The starting design is a 64-residue minibinder built largely from β-strands, and it has no well-defined position on its target, the bacterial urease accessory protein UreE. The structures and outcomes described here are computed predictions, plausible but untested by experiment.

Target sequence: MLEIHEVADTTSEAPNNAPVTGRLTLPYELRQKSRLRAQLDDGAEIGLFLPRGTVLRHGDCLRTDSGGLIEVCAAAECVSTVHSDTPLQLLRAAYHLGNRHVPLQIDTHSLRYRHDHVLDDMVRQLGLSVQVEQAPFEPEAGAYGGGHQHAHREDTHGGHTHGEHTHAGHSHD

Starting design: EVIEAEDVWYRVAEGNAEARILVDGEWVTKKIVSIYYDKKKRLVFKFEDGSRLILDKNKFYLVR

The two are predicted to dock like this:
Amino acid sequence: MLEIHEVADTTSEAPNNAPVTGRLTLPYELRQKSRLRAQLDDGAEIGLFLPRGTVLRHGDCLRTDSGGLIEVCAAAECVSTVHSDTPLQLLRAAYHLGNRHVPLQIDTHSLRYRHDHVLDDMVRQLGLSVQVEQAPFEPEAGAYGGGHQHAHREDTHGGHTHGEHTHAGHSHD
Amino acid sequence: EVIEAEDVWYRVAEGNAEARILVDGEWVTKKIVSIYYDKKKRLVFKFEDGSRLILDKNKFYLVR
């Protein structure tokens, strides 16, 4: 089993050091796990042992001991997607979804959230159509999951007093 | 029937989405047809045979 202990720092890392040699495809919930057993897309088994609070995003790379990189991909999962060419409609929907602490993916002409019949009905009452589909989910960081982005807790900057209470932000039903 | 999985390996790559699940001392492989969140906001893998694997509080449960 290949063990992964770090996400490669692509912002300061020289691009000449490693080819992508594998791909790891995960839904959003699992991309939030610091410890996880999974298979690469080719079937190779890996274990993630990442720093607590790490959230993997589509396009992130994991550093292997052999020097190759594993590219993270967002798996398709059941989501509700809302399209509108009317910005005010999307702003209102995003406001109400955010007020309910719903993790949201926000784009110029669309919103996306985990499929939920109650939320879908609310969005439809605002005059928007909702498409339930299997698609990648990349919600905004920290905007709607309990008010704060969870960062590495070792620093004492500001003391994140609501800690790991993501259970309230992620599991509201 | 709900059984806590002793171990889980999954792959969700296009065209080859499956989970390998250790339950009652035996490995079973199941083809994933849908990934969604239930009413309690738990991640669910729905399998071709109608069974489901549910992630709850960092543990996997097979519902068949």

Each step changes the binder and is compared with the current lead, the best design up to that point.

The first step, V8Y+R20G+Y37F, has a negative predicted effect. It adds an aromatic ring in strand 2, removes a charged side chain in strand 3 and drops a hydroxyl in strand 5. Neither design settles on the target, so contacts offer no explanation. The starting design stays.

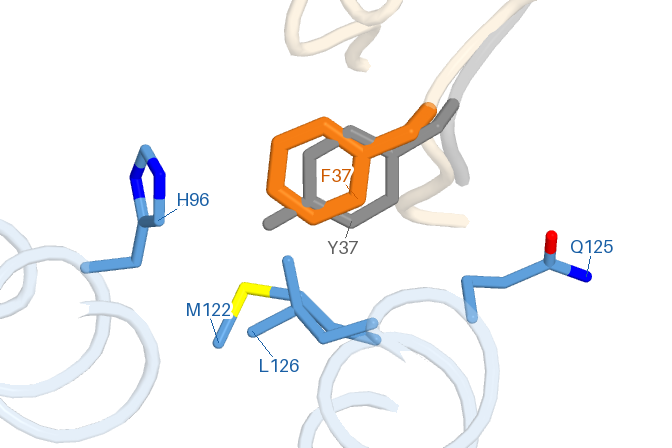
Y37F near target H96, M122, Q125 and L126, with the old binder overlaid on the new pose, the old side chain in gray, the new in orange and target residues in blue. Each close-up shows one of several predicted models, with close polar atoms joined by dashes; the text counts only contacts that most of the models share.

S34H leaves predicted affinity about the same. With either serine or the larger histidine at this strand 5 position, the binder's placement remains uncertain, and the change is dropped.

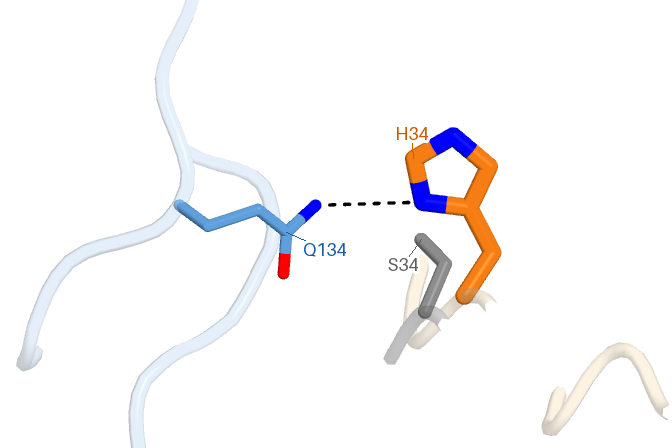
S34H beside target Q134.

I35L+Y37L+D38S gives a predicted loss. Strand 5 gives up a β-branched residue, an aromatic ring and a negative charge together. The binder still cannot be placed reliably, so the cause is unresolved and none of the changes is kept.

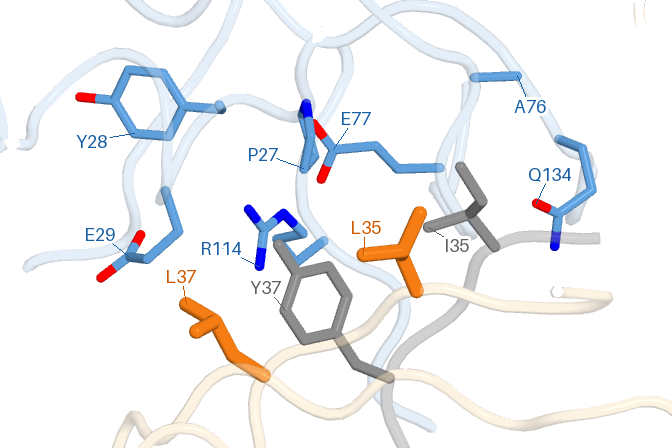
I35L and Y37L near target P27, E29, E77, R114 and Q134.

Y10S makes little difference to predicted binding. In strand 2, S10 forms a backbone-to-backbone hydrogen bond with target Q39, where the starting design has no dependable contact. That bond alone appears insufficient for a gain, and serine is not adopted.

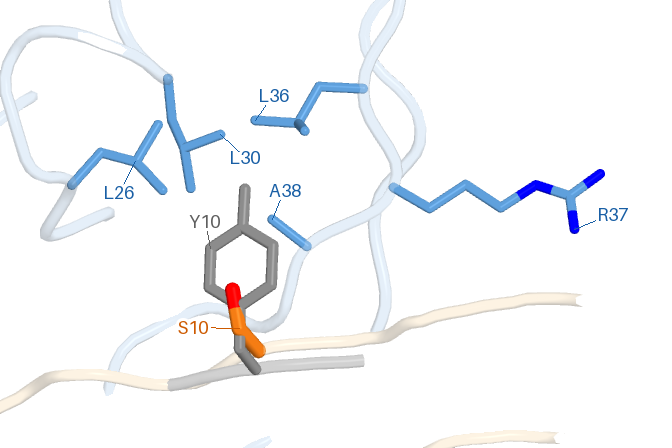
Y10S with target L26, L30, L36, R37 and A38.

With Y10L, the design is predicted to bind much more tightly and becomes the current lead. L10 makes the same backbone bond to target Q39 as serine, so its contacts do not explain the difference. Leucine may better suit the nonpolar surroundings of target L26, L30 and L36.

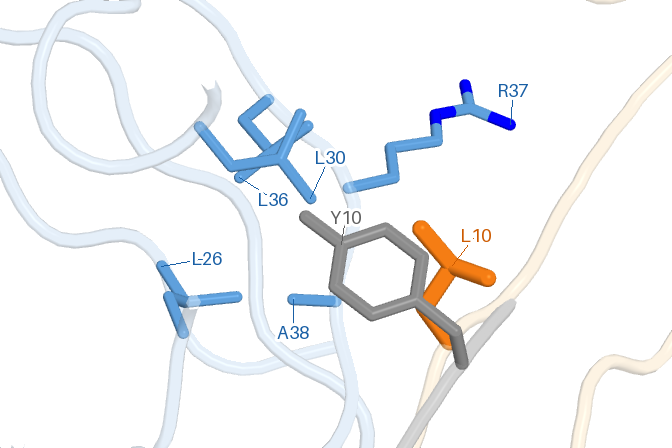
Y10L with target L26, L30, L36, R37 and A38.

L10K+L43A+L55D brings a large predicted loss and is discarded. In the current lead, L10 bonds to the backbone of target Q39, L43 in strand 6 rests against target E29 and L30, and L55 in strand 7 grazes those residues and K33. The variant loses its defined placement. Trading leucines for small or charged residues probably removes useful nonpolar surface, though their separate effects are unknown.

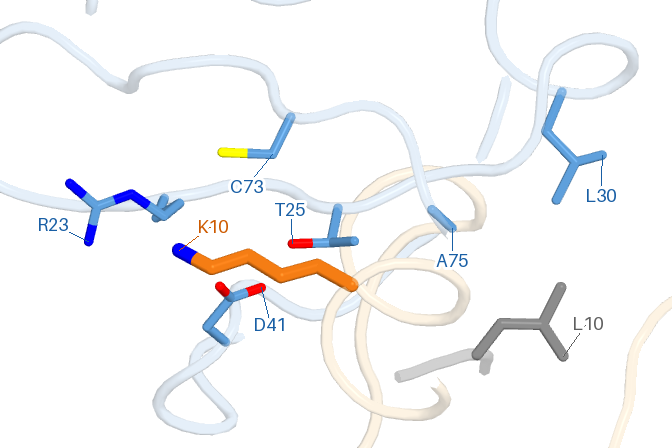
L10K, overlaid on the earlier design's pose, near target R23, T25, L30 and D41.

Predicted affinity is far lower with W9T. The strand 2 tryptophan lies against target M1, R37, A38, Q39 and E45, whereas the threonine variant finds no clear binding position. A broad indole ring can cover the carbon portions of even polar side chains, and threonine is probably too small to do so. W9 stays.

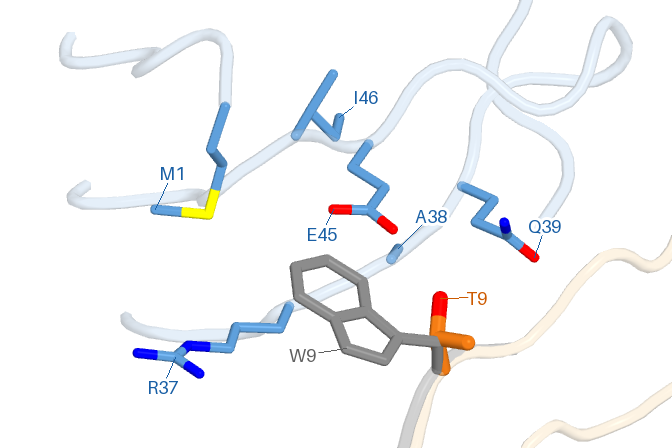
W9T, overlaid on the earlier design's pose, with target M1, R37, A38, Q39 and E45.

For R11N, the predicted effect is negative. Arginine in strand 2 contacts target G43; asparagine instead meets target Q39 and hydrogen-bonds to the backbone of L40. Binder D7 and W9 also gain contacts with target R37 and I46, respectively. These additions leave the loss unexplained, and the current lead keeps R11.

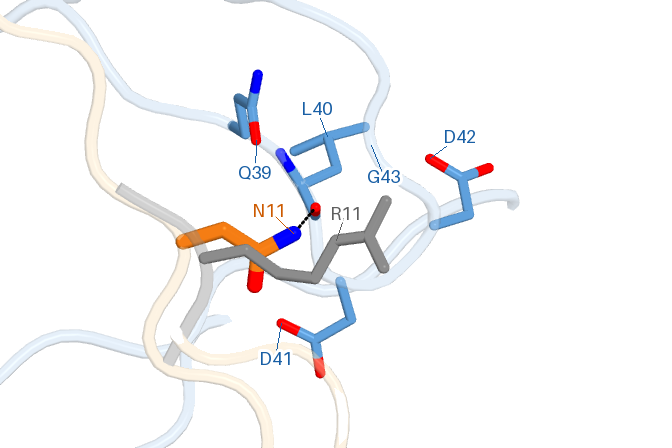
R11N beside the target stretch from Q39 to G43.

S34Y yields a predicted gain and is carried forward. Serine only brushes target Q134, while tyrosine lies against both C78 and Q134. The neighboring binder residue I35 gains a backbone hydrogen bond to target Q134 and loses contact with P27. Tyrosine's reach and broad face probably help, since the smaller histidine ring brings no benefit, albeit in the starting design.

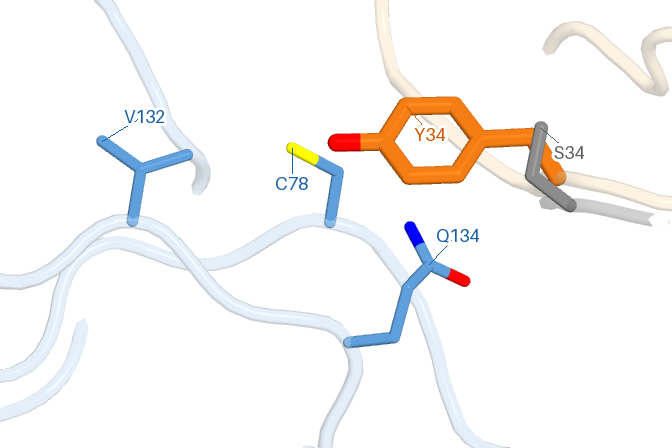
S34Y with target C78, V132 and Q134.

The I35L+L55K+N58F variant is predicted to bind far more weakly and is set aside. Beforehand, I35 contacts target E77 and hydrogen-bonds through its backbone to C78 and Q134, L55 skims target E29, L30 and K33, and loop residue N58 hydrogen-bonds to target K33. Afterward, no placement is reliable. Altered branching, a positive charge near target K33 and a lost polar partner could each contribute.

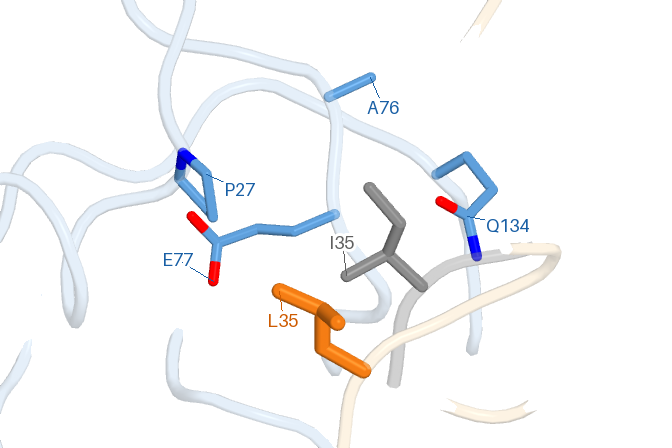
I35L with target P27, A76, E77 and Q134.

K39E is essentially neutral in its predicted effect. Neither lysine nor glutamate in this binder loop keeps a consistent contact with the target, which probably explains why a charge reversal is tolerated. The current lead is unchanged.

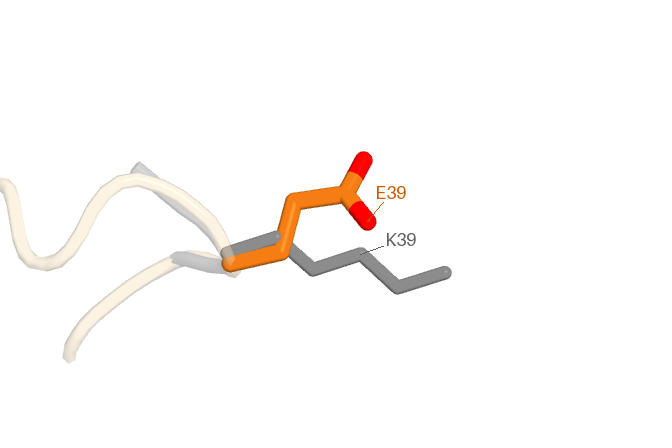
K39E, with no target residue near enough to be drawn.

L10Y produces a large predicted loss and is not kept. Tyrosine preserves the backbone bond to target Q39 and adds packing against L30, L36 and A38. Binder R11 gains contact with target L40, while W9 loses contact with target Q39. The larger ring may disturb its strand neighbors, but the contacts do not account for so large an effect.

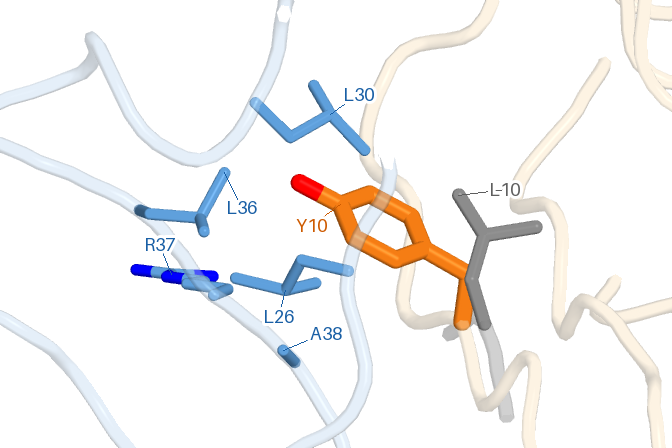
L10Y with target L26, L30, L36, R37 and A38.

For L10Y+R11N+V12L, the predicted effect is strongly positive, and this variant becomes the current lead. The binder shifts on the target. Y10 keeps the backbone bond to target Q39, nestles against L30, L36 and A38, and hydrogen-bonds to the backbone of R37. N11 retains arginine's contacts with target Q39 and D41, gives up G43, and bonds to the backbone of L40 and D41. In the adjoining loop, L12 covers target T25, L26 and P27, where valine meets T25 and A75.

L10Y and R11N are each unfavorable alone, so these positions appear to depend on one another. The longer L12 may permit a fit that suits both, but V12L is not tested separately and the gain belongs to the combination.

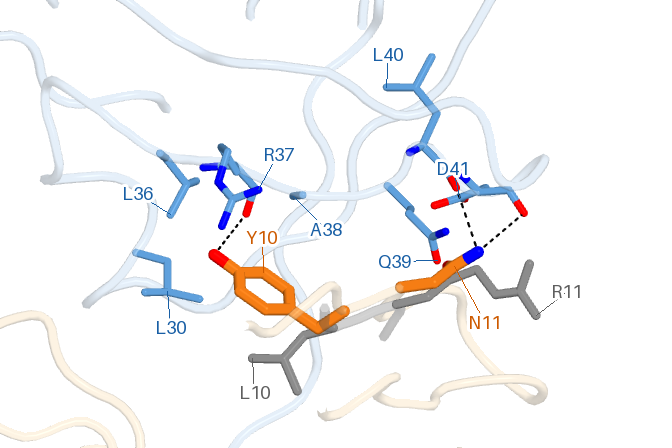
L10Y and R11N with target L30 and the stretch from L36 to D41.

L43A makes predicted affinity much lower. Leucine sits against target P27 and L30, and with alanine the binder no longer has a settled position. A methyl group presumably cannot reach this nonpolar patch, so L43 is retained.

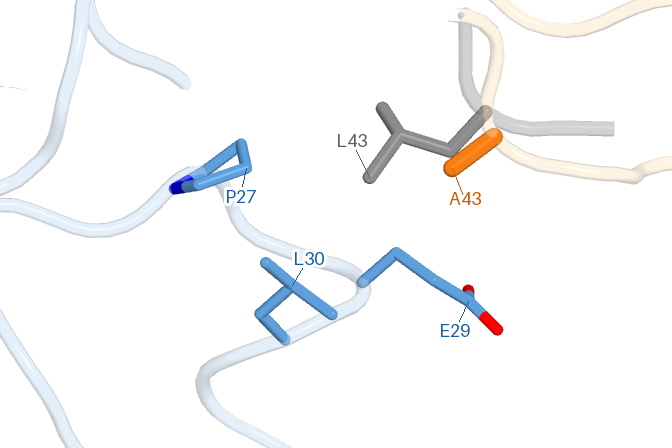
L43A with target P27, E29 and L30.

A large predicted loss follows N11R+Y34S+K39E, and the current lead stands. R11 still touches target D41 but lacks asparagine's hydrogen bonds to the target backbone. S34 loses target C78 and scarcely reaches Q134, and binder L43 parts from target P27. Position 39 again makes no lasting contact, so positions 11 and 34 are the likelier causes.

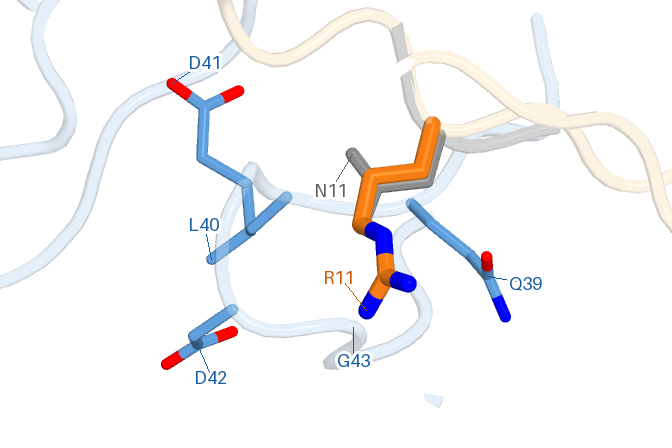
N11R beside the target stretch from Q39 to G43.

With W9K+Y10L+N11L, the design is predicted to bind much more weakly. K9 forms a salt bridge with target E45 but abandons the rest of tryptophan's footprint. L10 keeps only the backbone bond to target Q39, and L11 touches target D41 without hydrogen bonding. The binder shifts, and L43 loses target P27. The new charge pair seemingly cannot replace the lost packing and polar bonds, and the changes are dropped.

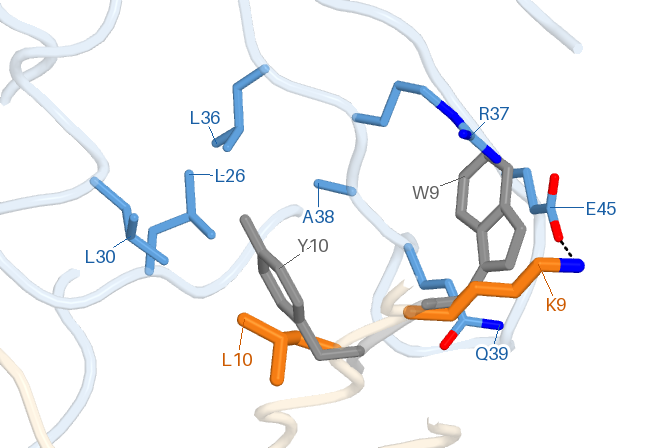
W9K and Y10L with target L30, L36, R37, A38, Q39 and E45.

K40H leaves predicted binding roughly where it is. Although the binder's position shifts, neither side chain in this loop engages the target consistently. The current lead keeps lysine.

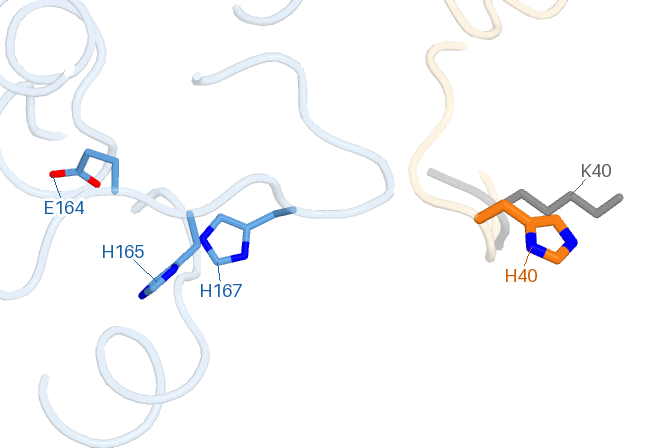
K40H with target E164, H165 and H167.

L55Y brings no appreciable predicted gain or loss and is not adopted. Tyrosine presses against target E29, L30 and K33, where leucine only grazes L30 and K33. However, binder L12 loses contact with target L26, and N58 loses its hydrogen bond to target K33. These effects may cancel.

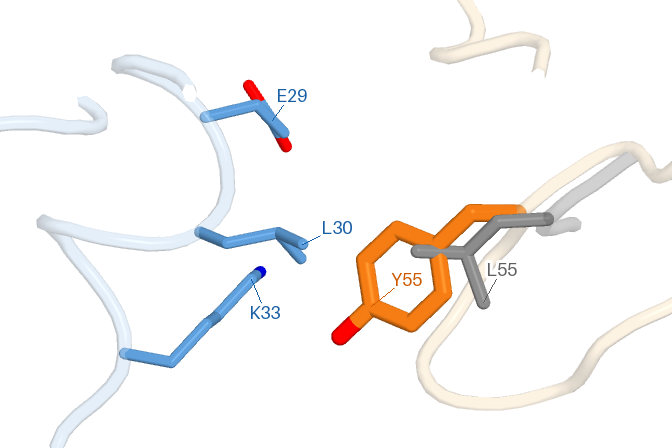
L55Y with target E29, L30 and K33.

The predicted effect of I35E is strongly negative. Isoleucine fits against target P27 and E77 while its backbone bonds to C78 and Q134; the glutamate variant cannot be placed with confidence. Losing a nonpolar, strand-favoring side chain and setting a negative charge beside target E77 are both plausible causes. I35 stays.

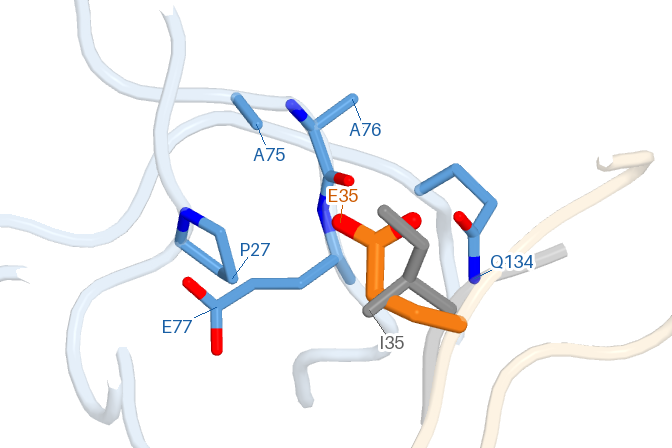
I35E, overlaid on the earlier design's pose, with target P27, A76, E77 and Q134.

The best design overall is the one reached with L10Y+R11N+V12L. Because position 10 returns to tyrosine, it differs from the start only by R11N+V12L+S34Y, yet it has a confidently modelled interface and is predicted to bind far more tightly.

Final design: EVIEAEDVWYNLAEGNAEARILVDGEWVTKKIVYIYYDKKKRLVFKFEDGSRLILDKNKFYLVR

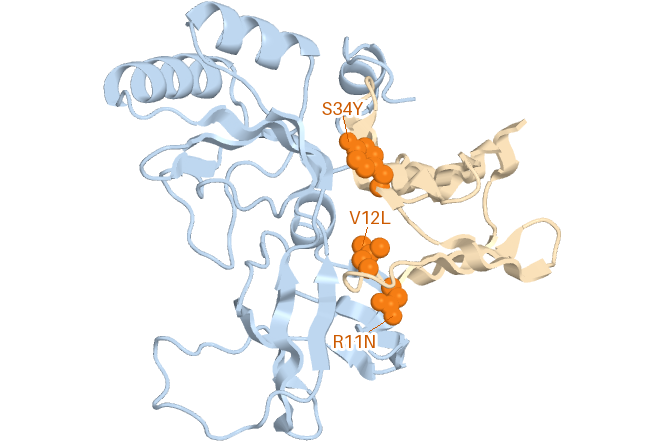
The final complex, with the target in pale blue, the binder in pale orange and side chains that differ from the start as orange spheres.

The predictions favor a binder that combines backbone hydrogen bonds to UreE with closely fitted side chains. Along the target stretch from L36 to D41, they favor a broad aromatic at binder position 9, followed by Y10, N11 and L12 as a set: a ring against target L30, L36 and A38, a short amide for the backbone of target L40 and D41, and an aliphatic side chain over target T25 to P27. Near target E77, C78 and Q134, they favor tyrosine at binder position 34 and isoleucine at 35. Binder L43 supplies the nonpolar reach to target P27 and L30.

Polar contacts complete the modelled interface, although their individual value is not isolated. Binder D7 and K41 form salt bridges with target R37 and D116, respectively, Y37 hydrogen-bonds to target E29 and E77, and N58 to target K33.

The predictions disfavor shrinking W9 or L43, placing an acid at position 35, and assuming that a residue favored at position 10 or 11 will remain so when its neighbors change. The changes tried in the binder loop at 39 and 40, and a larger ring at 55, offer no predicted advantage.